# Tuning a minibinder against a WYL domain-containing protein

A tryptophan sits on an exposed β-strand of our target, a WYL domain-containing protein from Clostridia. A 76-residue minibinder lays a strand of its own alongside it, and the variants below probe that interface. Both the structures and the effects of the mutations come from computation rather than experiment.

Target sequence: MKVIAENVEMVAWFDHAGTPRPVRFRHRGTVVRVENIQEIRDERLAGQRIKLYRCQSIINEELKVYELKYELDSCKWYLWKG

Starting binder: GEELDEEEIEELVAEQRERAAELFEEFGLDPPEEDEKGFYALESANGELYLYPSENFAKTAAFRRIFRLFLRRLLR

The two are predicted to dock like this:
């Protein structure tokens, strides 16, 4: 996968413990449904906590694997790799 | 005081939910079911954060604590 690092307009679900799960995001005008989350990794980068989600969706009739990043301190979402 | 009181938080939460409902319709999402303990969060294209709990969850202390944390970002 290639690094994209684009800030995206994300709808996420936060459970009662405050744990986020990505649901849908808008990328270049198209809403993408997060259909399958294959792996979640918690990492630290320069003191900043992040969550990485390896995801899978059918986009334009093709199966795509991509990675979303959530920055816990800034509460921002990125299409990280695709 | 230094913090918004409970009534001010309730009003801001309600206003936030109304705006979130419009944005969530653009994503094809229904509001959370009233028995769900959690919320959707949306960062709009211009960087604004919207939280969308069910009406019941919005009244809980748990949600209001989370909302206060997000207010610092919303008022920026």
């Amino acid at each position: 996968m290639k690094v994209i690092a684009e800030n995206v307009e994300m709808v996420a679900w936060f459970d009662h413990a405050g744990t986020p799960r990505p649901v849908r995001f808008r990328h270049r005008g198209t809403v993408v449904r997060v259909e399958n989350i294959q792996e979640i990794r918690d990492e630290r980068l320069a003191g900043q906590r992040i969550k990485l989600y390896r995801c899978q969706s059918i986009i334009n009739e093709e199966l795509k694997v991509y990675e979303l990043k959530y920055e816990l301190d800034s509460c921002k979402w990125y299409l990280w790799k695709g | 005081g230094e913090e918004l009181d409970e009534e001010e938080i309730e009003e801001l939460v309600a206003e936030q939910r109304e705006r979130a409902a419009e944005l969530f319709e653009e994503f094809g999402l229904d509001p959370p079911e009233e028995d769900e303990k959690g919320f959707y969060a949306l960062e709009s294209a211009n960087g604004e954060l919207y939280l969308y709990p069910s009406e019941n969850f919005a009244k809980t202390a748990a949600f209001r604590r989370i909302f206060r944390l997000f207010l610092r970002r919303l008022l920026r």

Binder residues F39, A41 and E43 make backbone hydrogen bonds with target F14, A12 and M10. Binder Y40 rests against the tryptophan, target W13, while binder F27 reaches from the first helix into a patch around target V11.

Each round mutates the running best. Residues belong to the binder unless labelled as the target's.

## Round 1: A41K + E43V

Q: A41 touches target F14, and E43 forms a salt bridge with target K76. Is A41K + E43V affinity-enhancing, affinity-reducing or affinity-neutral?

A: Strongly affinity-reducing, by prediction. Both positions keep their backbone pairing, but V43 loses target K76. That loss or the bulkier K41 could be responsible.

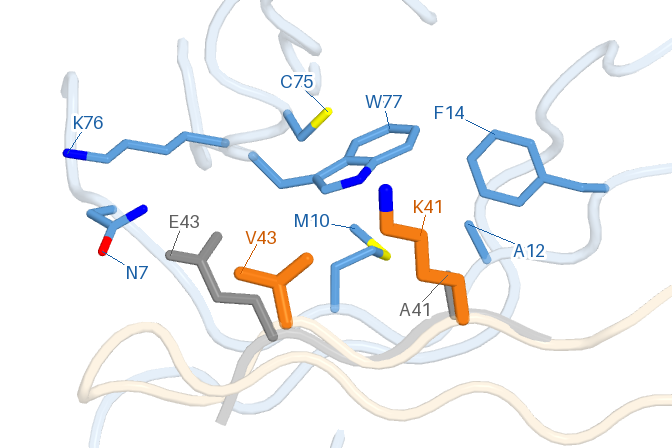
A41K + E43V near target F14 and K76, with old side chains gray, new ones orange and target residues blue. Here and below, any dashes link polar atoms that lie close in one sampled model; the discussion ignores those that don't recur across predictions.

## Round 2: L29V

Q: Loop residue L29 lies against target V11, V23 and R24. What happens to binding with L29V?

A: Predicted binding is roughly unchanged, so the start remains the running best. Valine reaches only target V11, suggesting that leucine's extra reach adds little.

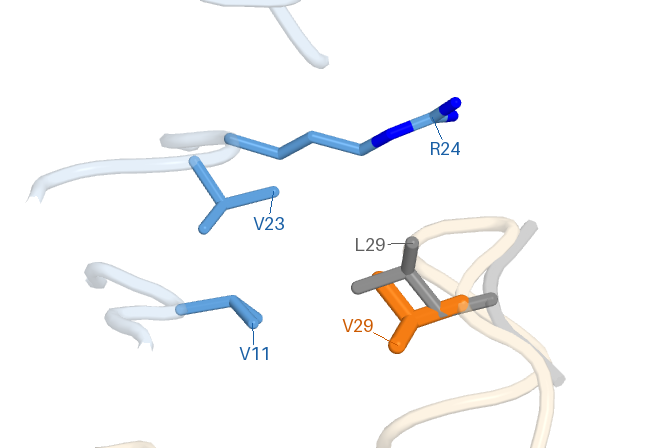
L29V beside target V11, V23 and R24.

## Round 3: F39S + F57Q

Q: F39 rests on target F14, while F57 in the second helix grazes target H16. How should we classify F39S + F57Q?

A: Sharply affinity-reducing in the model. S39 keeps its backbone bond, but both side-chain contacts disappear. Losing aromatic packing against target F14 is a plausible cause, though neither mutation is tested alone.

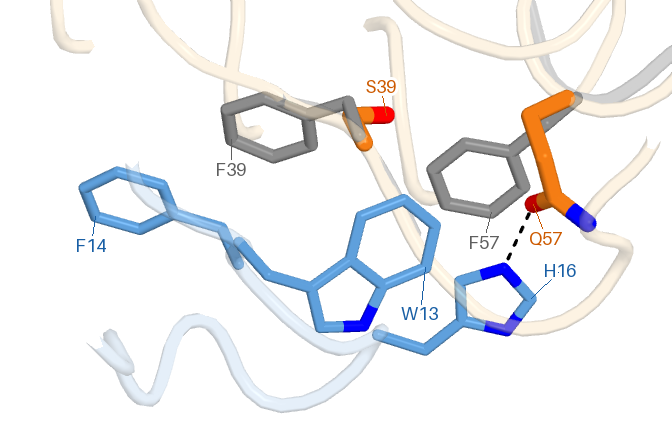
F39S + F57Q with target W13, F14 and H16.

## Round 4: L29V + L74I

Q: L29 contacts target V11, V23 and R24, while L74 in the third helix has no lasting target contact. Does L29V + L74I reduce binding?

A: No, predicted binding increases, and this becomes the running best. V29 only brushes target V11 and R24, and I74 stays off the interface. Since L29V alone is neutral, L74I or the combination probably helps, but the contacts don't show how.

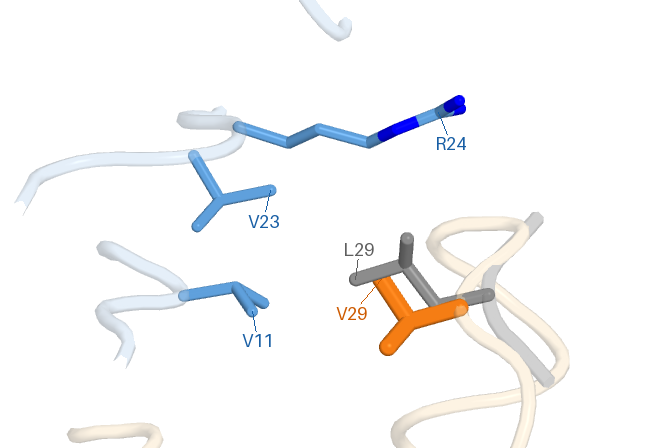
L29V near target V11, V23 and R24.

## Round 5: F27W + F39I

Q: F27 nestles among target V11, F25, R26 and V31, and F39 meets target F14. Does F27W + F39I make the association less stable?

A: Yes, the modelled association is less stable. W27 spreads further but loses the backbone hydrogen bond to target R24, and I39 gives up packing against target F14. Either loss could outweigh the larger ring's coverage.

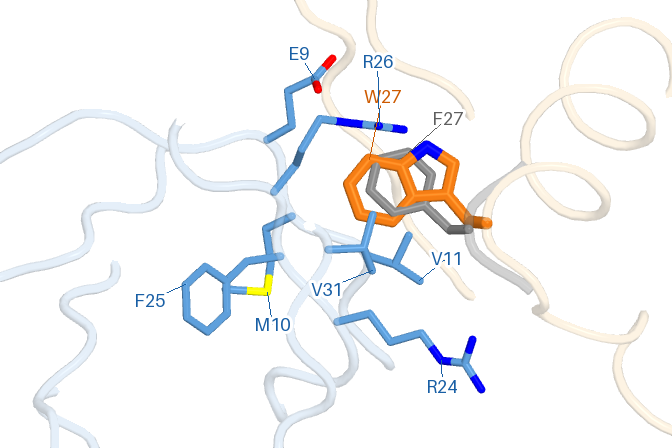
F27W among target V11, R24, F25, R26 and V31.

## Round 6: E43D + A45S

Q: E43 pairs with the charge of target K76, and loop residue A45 touches target E9. How does E43D + A45S affect affinity?

A: Computed affinity decreases. S45 keeps alanine's contacts, while D43 bonds to the backbone of target M10 but loses the salt bridge. Aspartate carries the same charge, so it may simply be too short.

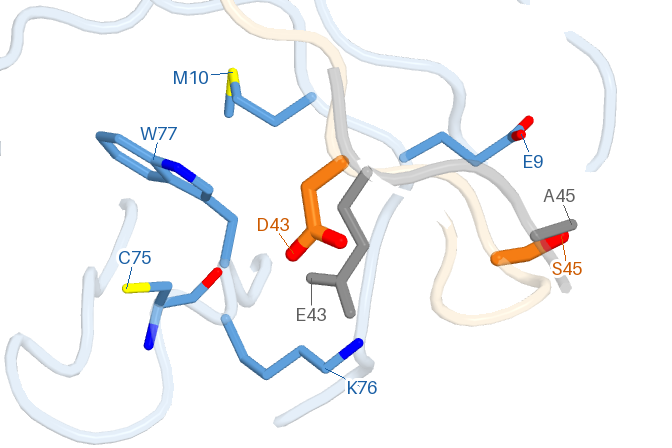
E43D + A45S near target E9, M10 and K76.

## Round 7: Y40M

Q: On the binder's pairing strand, Y40 covers target V11, W13 and V23. Which category does Y40M fall into?

A: Affinity-reducing, according to the prediction. Methionine keeps target W13 and V23 but misses target V11. A flexible chain probably fills this hydrophobic patch less well than a flat ring.

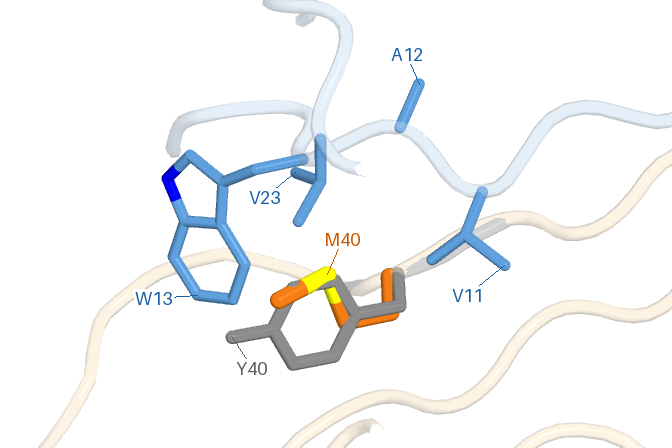
Y40M against target V11, W13 and V23.

## Round 8: F27E + Y40F

Q: F27 occupies the patch around target V11 and F25, and Y40 spans target V11, W13 and V23. What happens with F27E + Y40F?

A: Predicted binding gets much weaker. E27 loses the ring's packing and brings a negative charge near target E9, a likely source of repulsion. F40 also loses target V11, so it may share the blame.

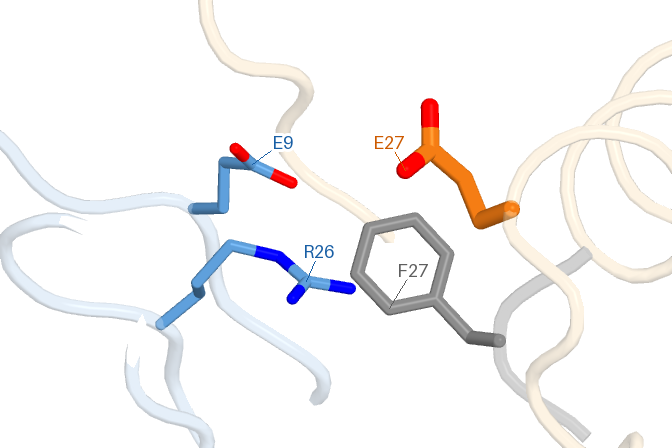
F27E near target E9 and R26, with the old binder laid onto the new pose.

## Round 9: E26M + E43R

Q: E26 in the first helix skims target R26, and E43 makes its salt bridge with target K76. Is E26M + E43R enhancing, reducing or neutral?

A: Neutral by prediction, and not carried forward. M26 makes no lasting contact. R43 lies along target C75 and K76 and hydrogen-bonds to the backbone of target S74 and C75, which may compensate for the lost salt bridge.

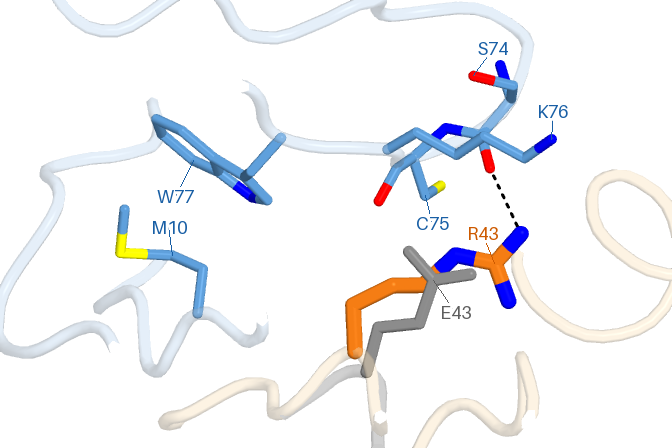
E43R beside target S74, C75 and K76.

## Round 10: G38I

Q: G38, in the loop just before the pairing strand, lightly contacts target W13, F14 and D15. Does G38I reduce binding?

A: Yes, predicted binding falls steeply, and the binder can no longer be placed reliably on the target. A branched side chain may crowd this spot, or the loop may need glycine's backbone freedom.

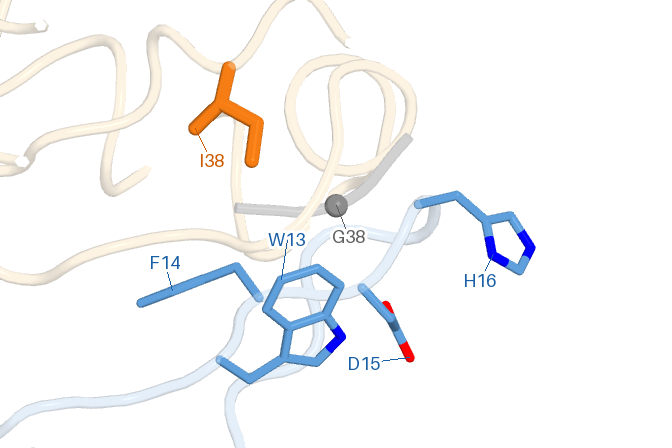
G38I near target W13, F14, D15 and H16, with the variant laid onto the earlier design's pose.

## Round 11: E36Y + Y40W

Q: Loop residue E36 and strand residue Y40 both lean on target W13. Does E36Y + Y40W destabilise the association?

A: Yes, the computed association becomes less stable. Both new rings touch target W13, and W40 adds target A12 to tyrosine's contacts. The contacts don't explain the decline, though two larger side chains may fit awkwardly together.

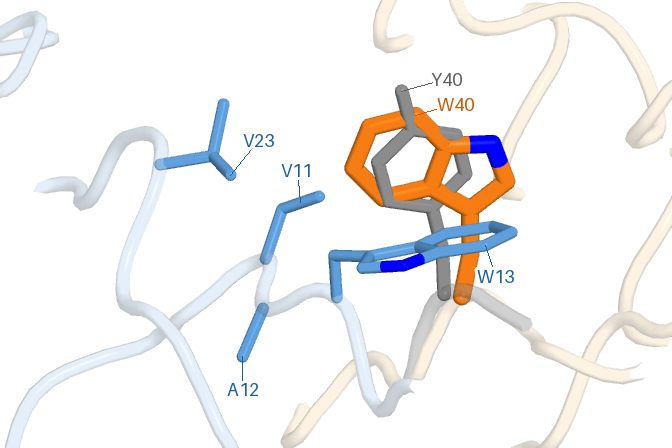
Y40W with target V11, A12, W13 and V23.

## Round 12: A41Y + E43V

Q: A41 sits against target F14, and E43 bridges to target K76. What is the effect of A41Y + E43V on affinity?

A: Predicted affinity decreases. Y41 keeps alanine's contacts, while V43 loses the salt bridge and only grazes the target. As in round 1, a larger residue at 41 accompanies a shorter one at 43, so their effects cannot be separated.

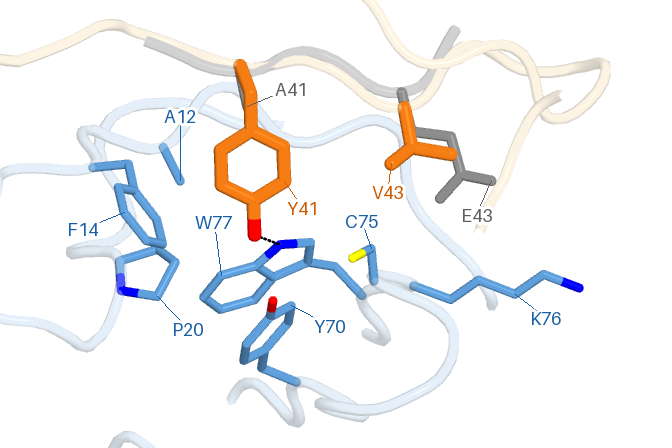
A41Y + E43V near target A12, F14, C75 and K76.

## Round 13: F24A

Q: F24 in the first helix presses on target V11. How would you categorise F24A?

A: Affinity-enhancing in the model, making it the running best. A24 leaves the interface, while V29 settles on target V11, and K37 and F57 engage target H16. F27 and Y40 lose some packing. Removing the ring may let the binder seat itself differently.

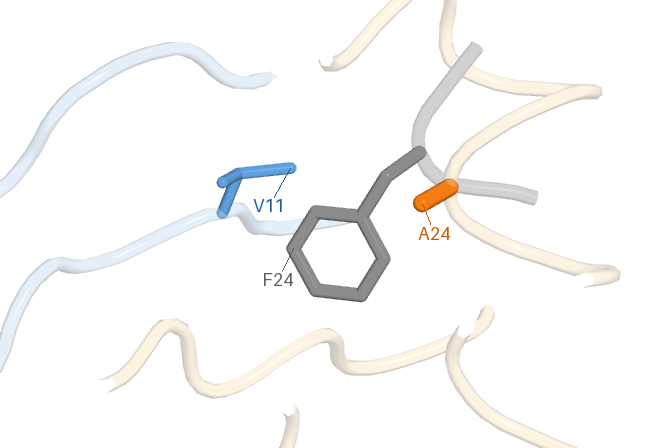
F24A beside target V11.

## Round 14: F27Q + R73W

Q: F27 now touches target E9 and V11, and R73 in the third helix meets target C75 and K76. What happens with F27Q + R73W?

A: Binding is predicted to weaken. Q27 keeps the backbone bond to target R24 but loses its packing, while W73 lies against target D73, S74 and C75. The missing phenylalanine is a reasonable suspect, though R73W may contribute.

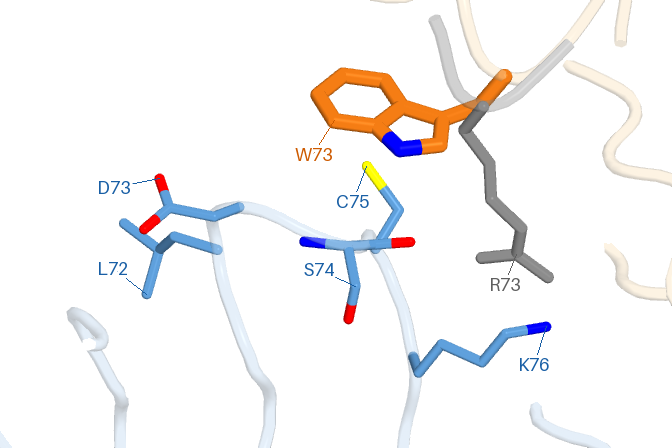
R73W near target D73, S74, C75 and K76.

## Round 15: E36S + L42I

Q: E36 rests on target W13, and strand residue L42 on target V11. How should we classify E36S + L42I?

A: Affinity-enhancing by prediction, so both mutations join the running best. S36 only brushes target W13, I42 holds target V11, and F27 regains target F25, R26 and V31. Isoleucine's β-branching suits strands and may help, but the gain belongs to the pair.

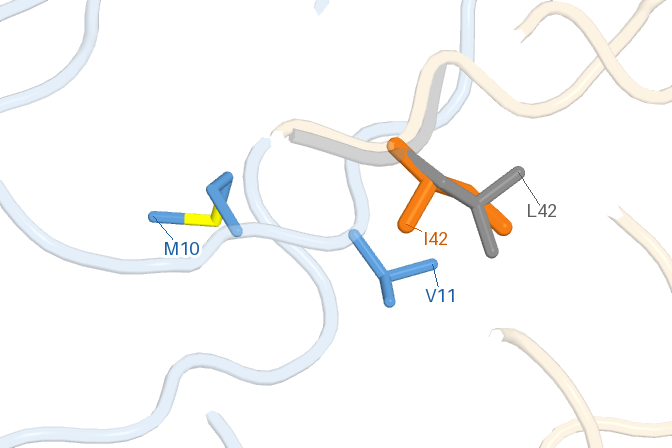
L42I beside target M10 and V11.

## Round 16: V13A + I42V

Q: V13 in the first helix has no regular target contact, while I42 touches target V11. Does V13A + I42V reduce binding?

A: No, predicted binding holds, and the running best stays. V42 still reaches target V11, suggesting that a smaller branched side chain suffices.

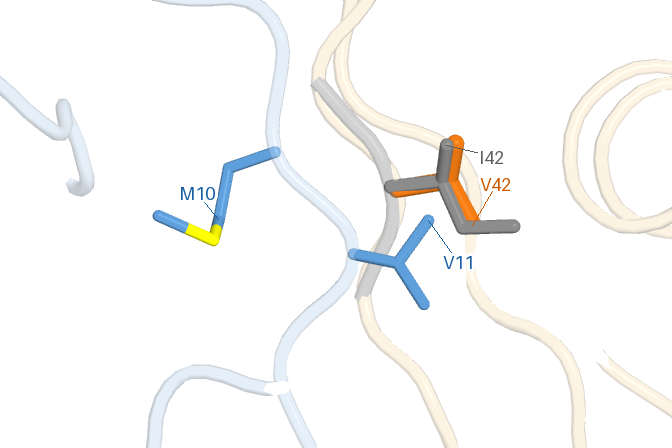
I42V next to target M10 and V11.

## Round 17: E43Q

Q: Besides its salt bridge to target K76, E43 now hydrogen-bonds with target N7, M10 and W77. Does E43Q make the association less stable?

A: No, modelled stability is about the same, and E43 stays. Q43 gives up the salt bridge but bonds to the backbone of target V8, M10 and W77. Reach and hydrogen bonding seem to matter more here than charge.

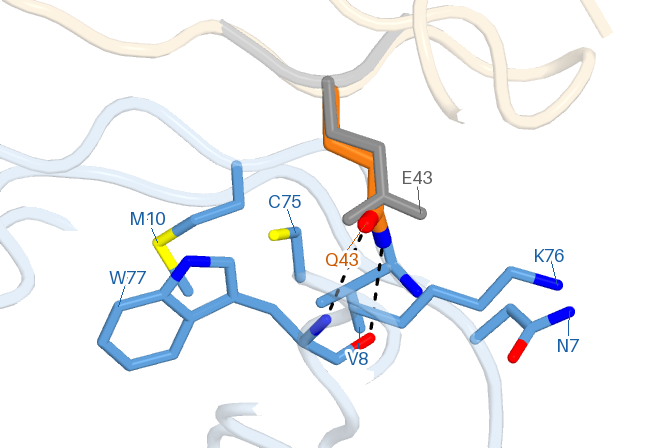
E43Q among target N7, V8, M10, K76 and W77.

## Round 18: G38Y

Q: G38 skims the target from W13 through H16. How does G38Y affect affinity?

A: Computed affinity decreases. Y38 settles against target W13, while P32 loses its contact there. As with isoleucine, crowding or a strained loop could explain the result.

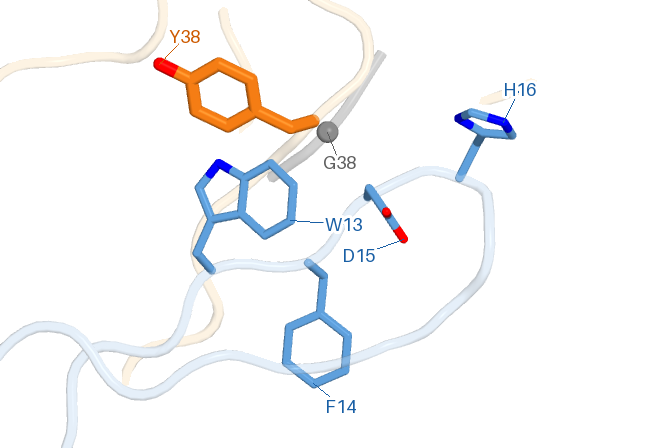
G38Y near target W13, F14, D15 and H16.

## Round 19: E3N + I42V

Q: E3, near the binder's N-terminus, is off the interface, and I42 contacts target V11. Is E3N + I42V enhancing, reducing or neutral?

A: Affinity-neutral by prediction, and not kept. N3 stays clear of the target and V42 retains target V11, again suggesting that valine is an adequate substitute.

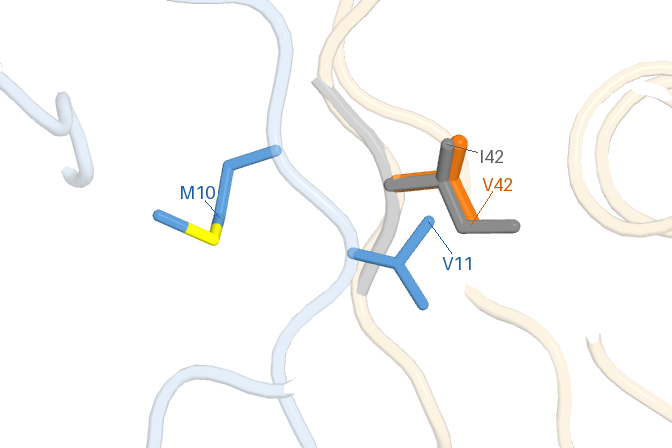
I42V alongside target M10 and V11.

## The overall best: F24A + L29V + E36S + L42I + L74I

The design from round 15 ranks highest, with predicted binding far better than the start's.

Final binder: GEELDEEEIEELVAEQRERAAELAEEFGVDPPEEDSKGFYAIESANGELYLYPSENFAKTAAFRRIFRLFLRRILR

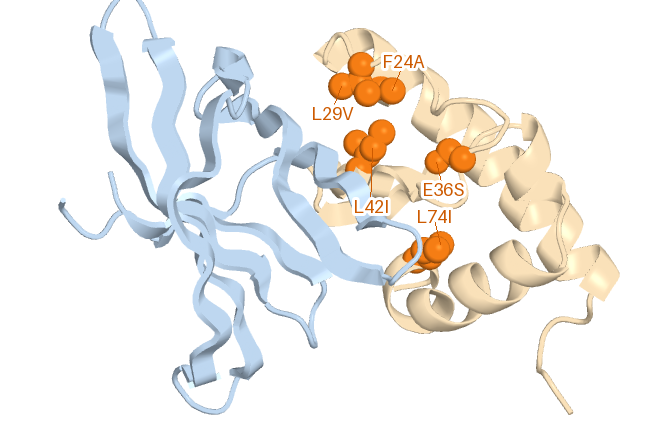
The final complex, with the target pale blue, the binder pale orange and side chains that differ from the start as orange spheres.

## What this target wants

The predictions favor a binder strand that pairs with target M10, A12 and F14 and carries well-fitted side chains. Backbone pairing alone seems insufficient, since it survives in several lower-ranked variants.

Along that strand, they favor phenylalanine at 39 and alanine at 41 against target F14, tyrosine at 40 across target V11 and W13, and isoleucine or valine at 42. Position 43 appears to suit a long polar side chain: glutamate, glutamine or, in one paired test, arginine. Outside the strand, they favor phenylalanine at 27 over the patch around target V11, glycine at 38, and alanine over phenylalanine at 24. The preferences at 27, 39, 41 and 42 rest on paired mutations and are less certain.

The predictions argue against bulk at 38, methionine at 40, short side chains at 43 and a negative charge at 27 near target E9. Larger rings are no shortcut either, since variants with tryptophan at 27 or 40 touch more of the target at those positions yet have weaker predicted binding.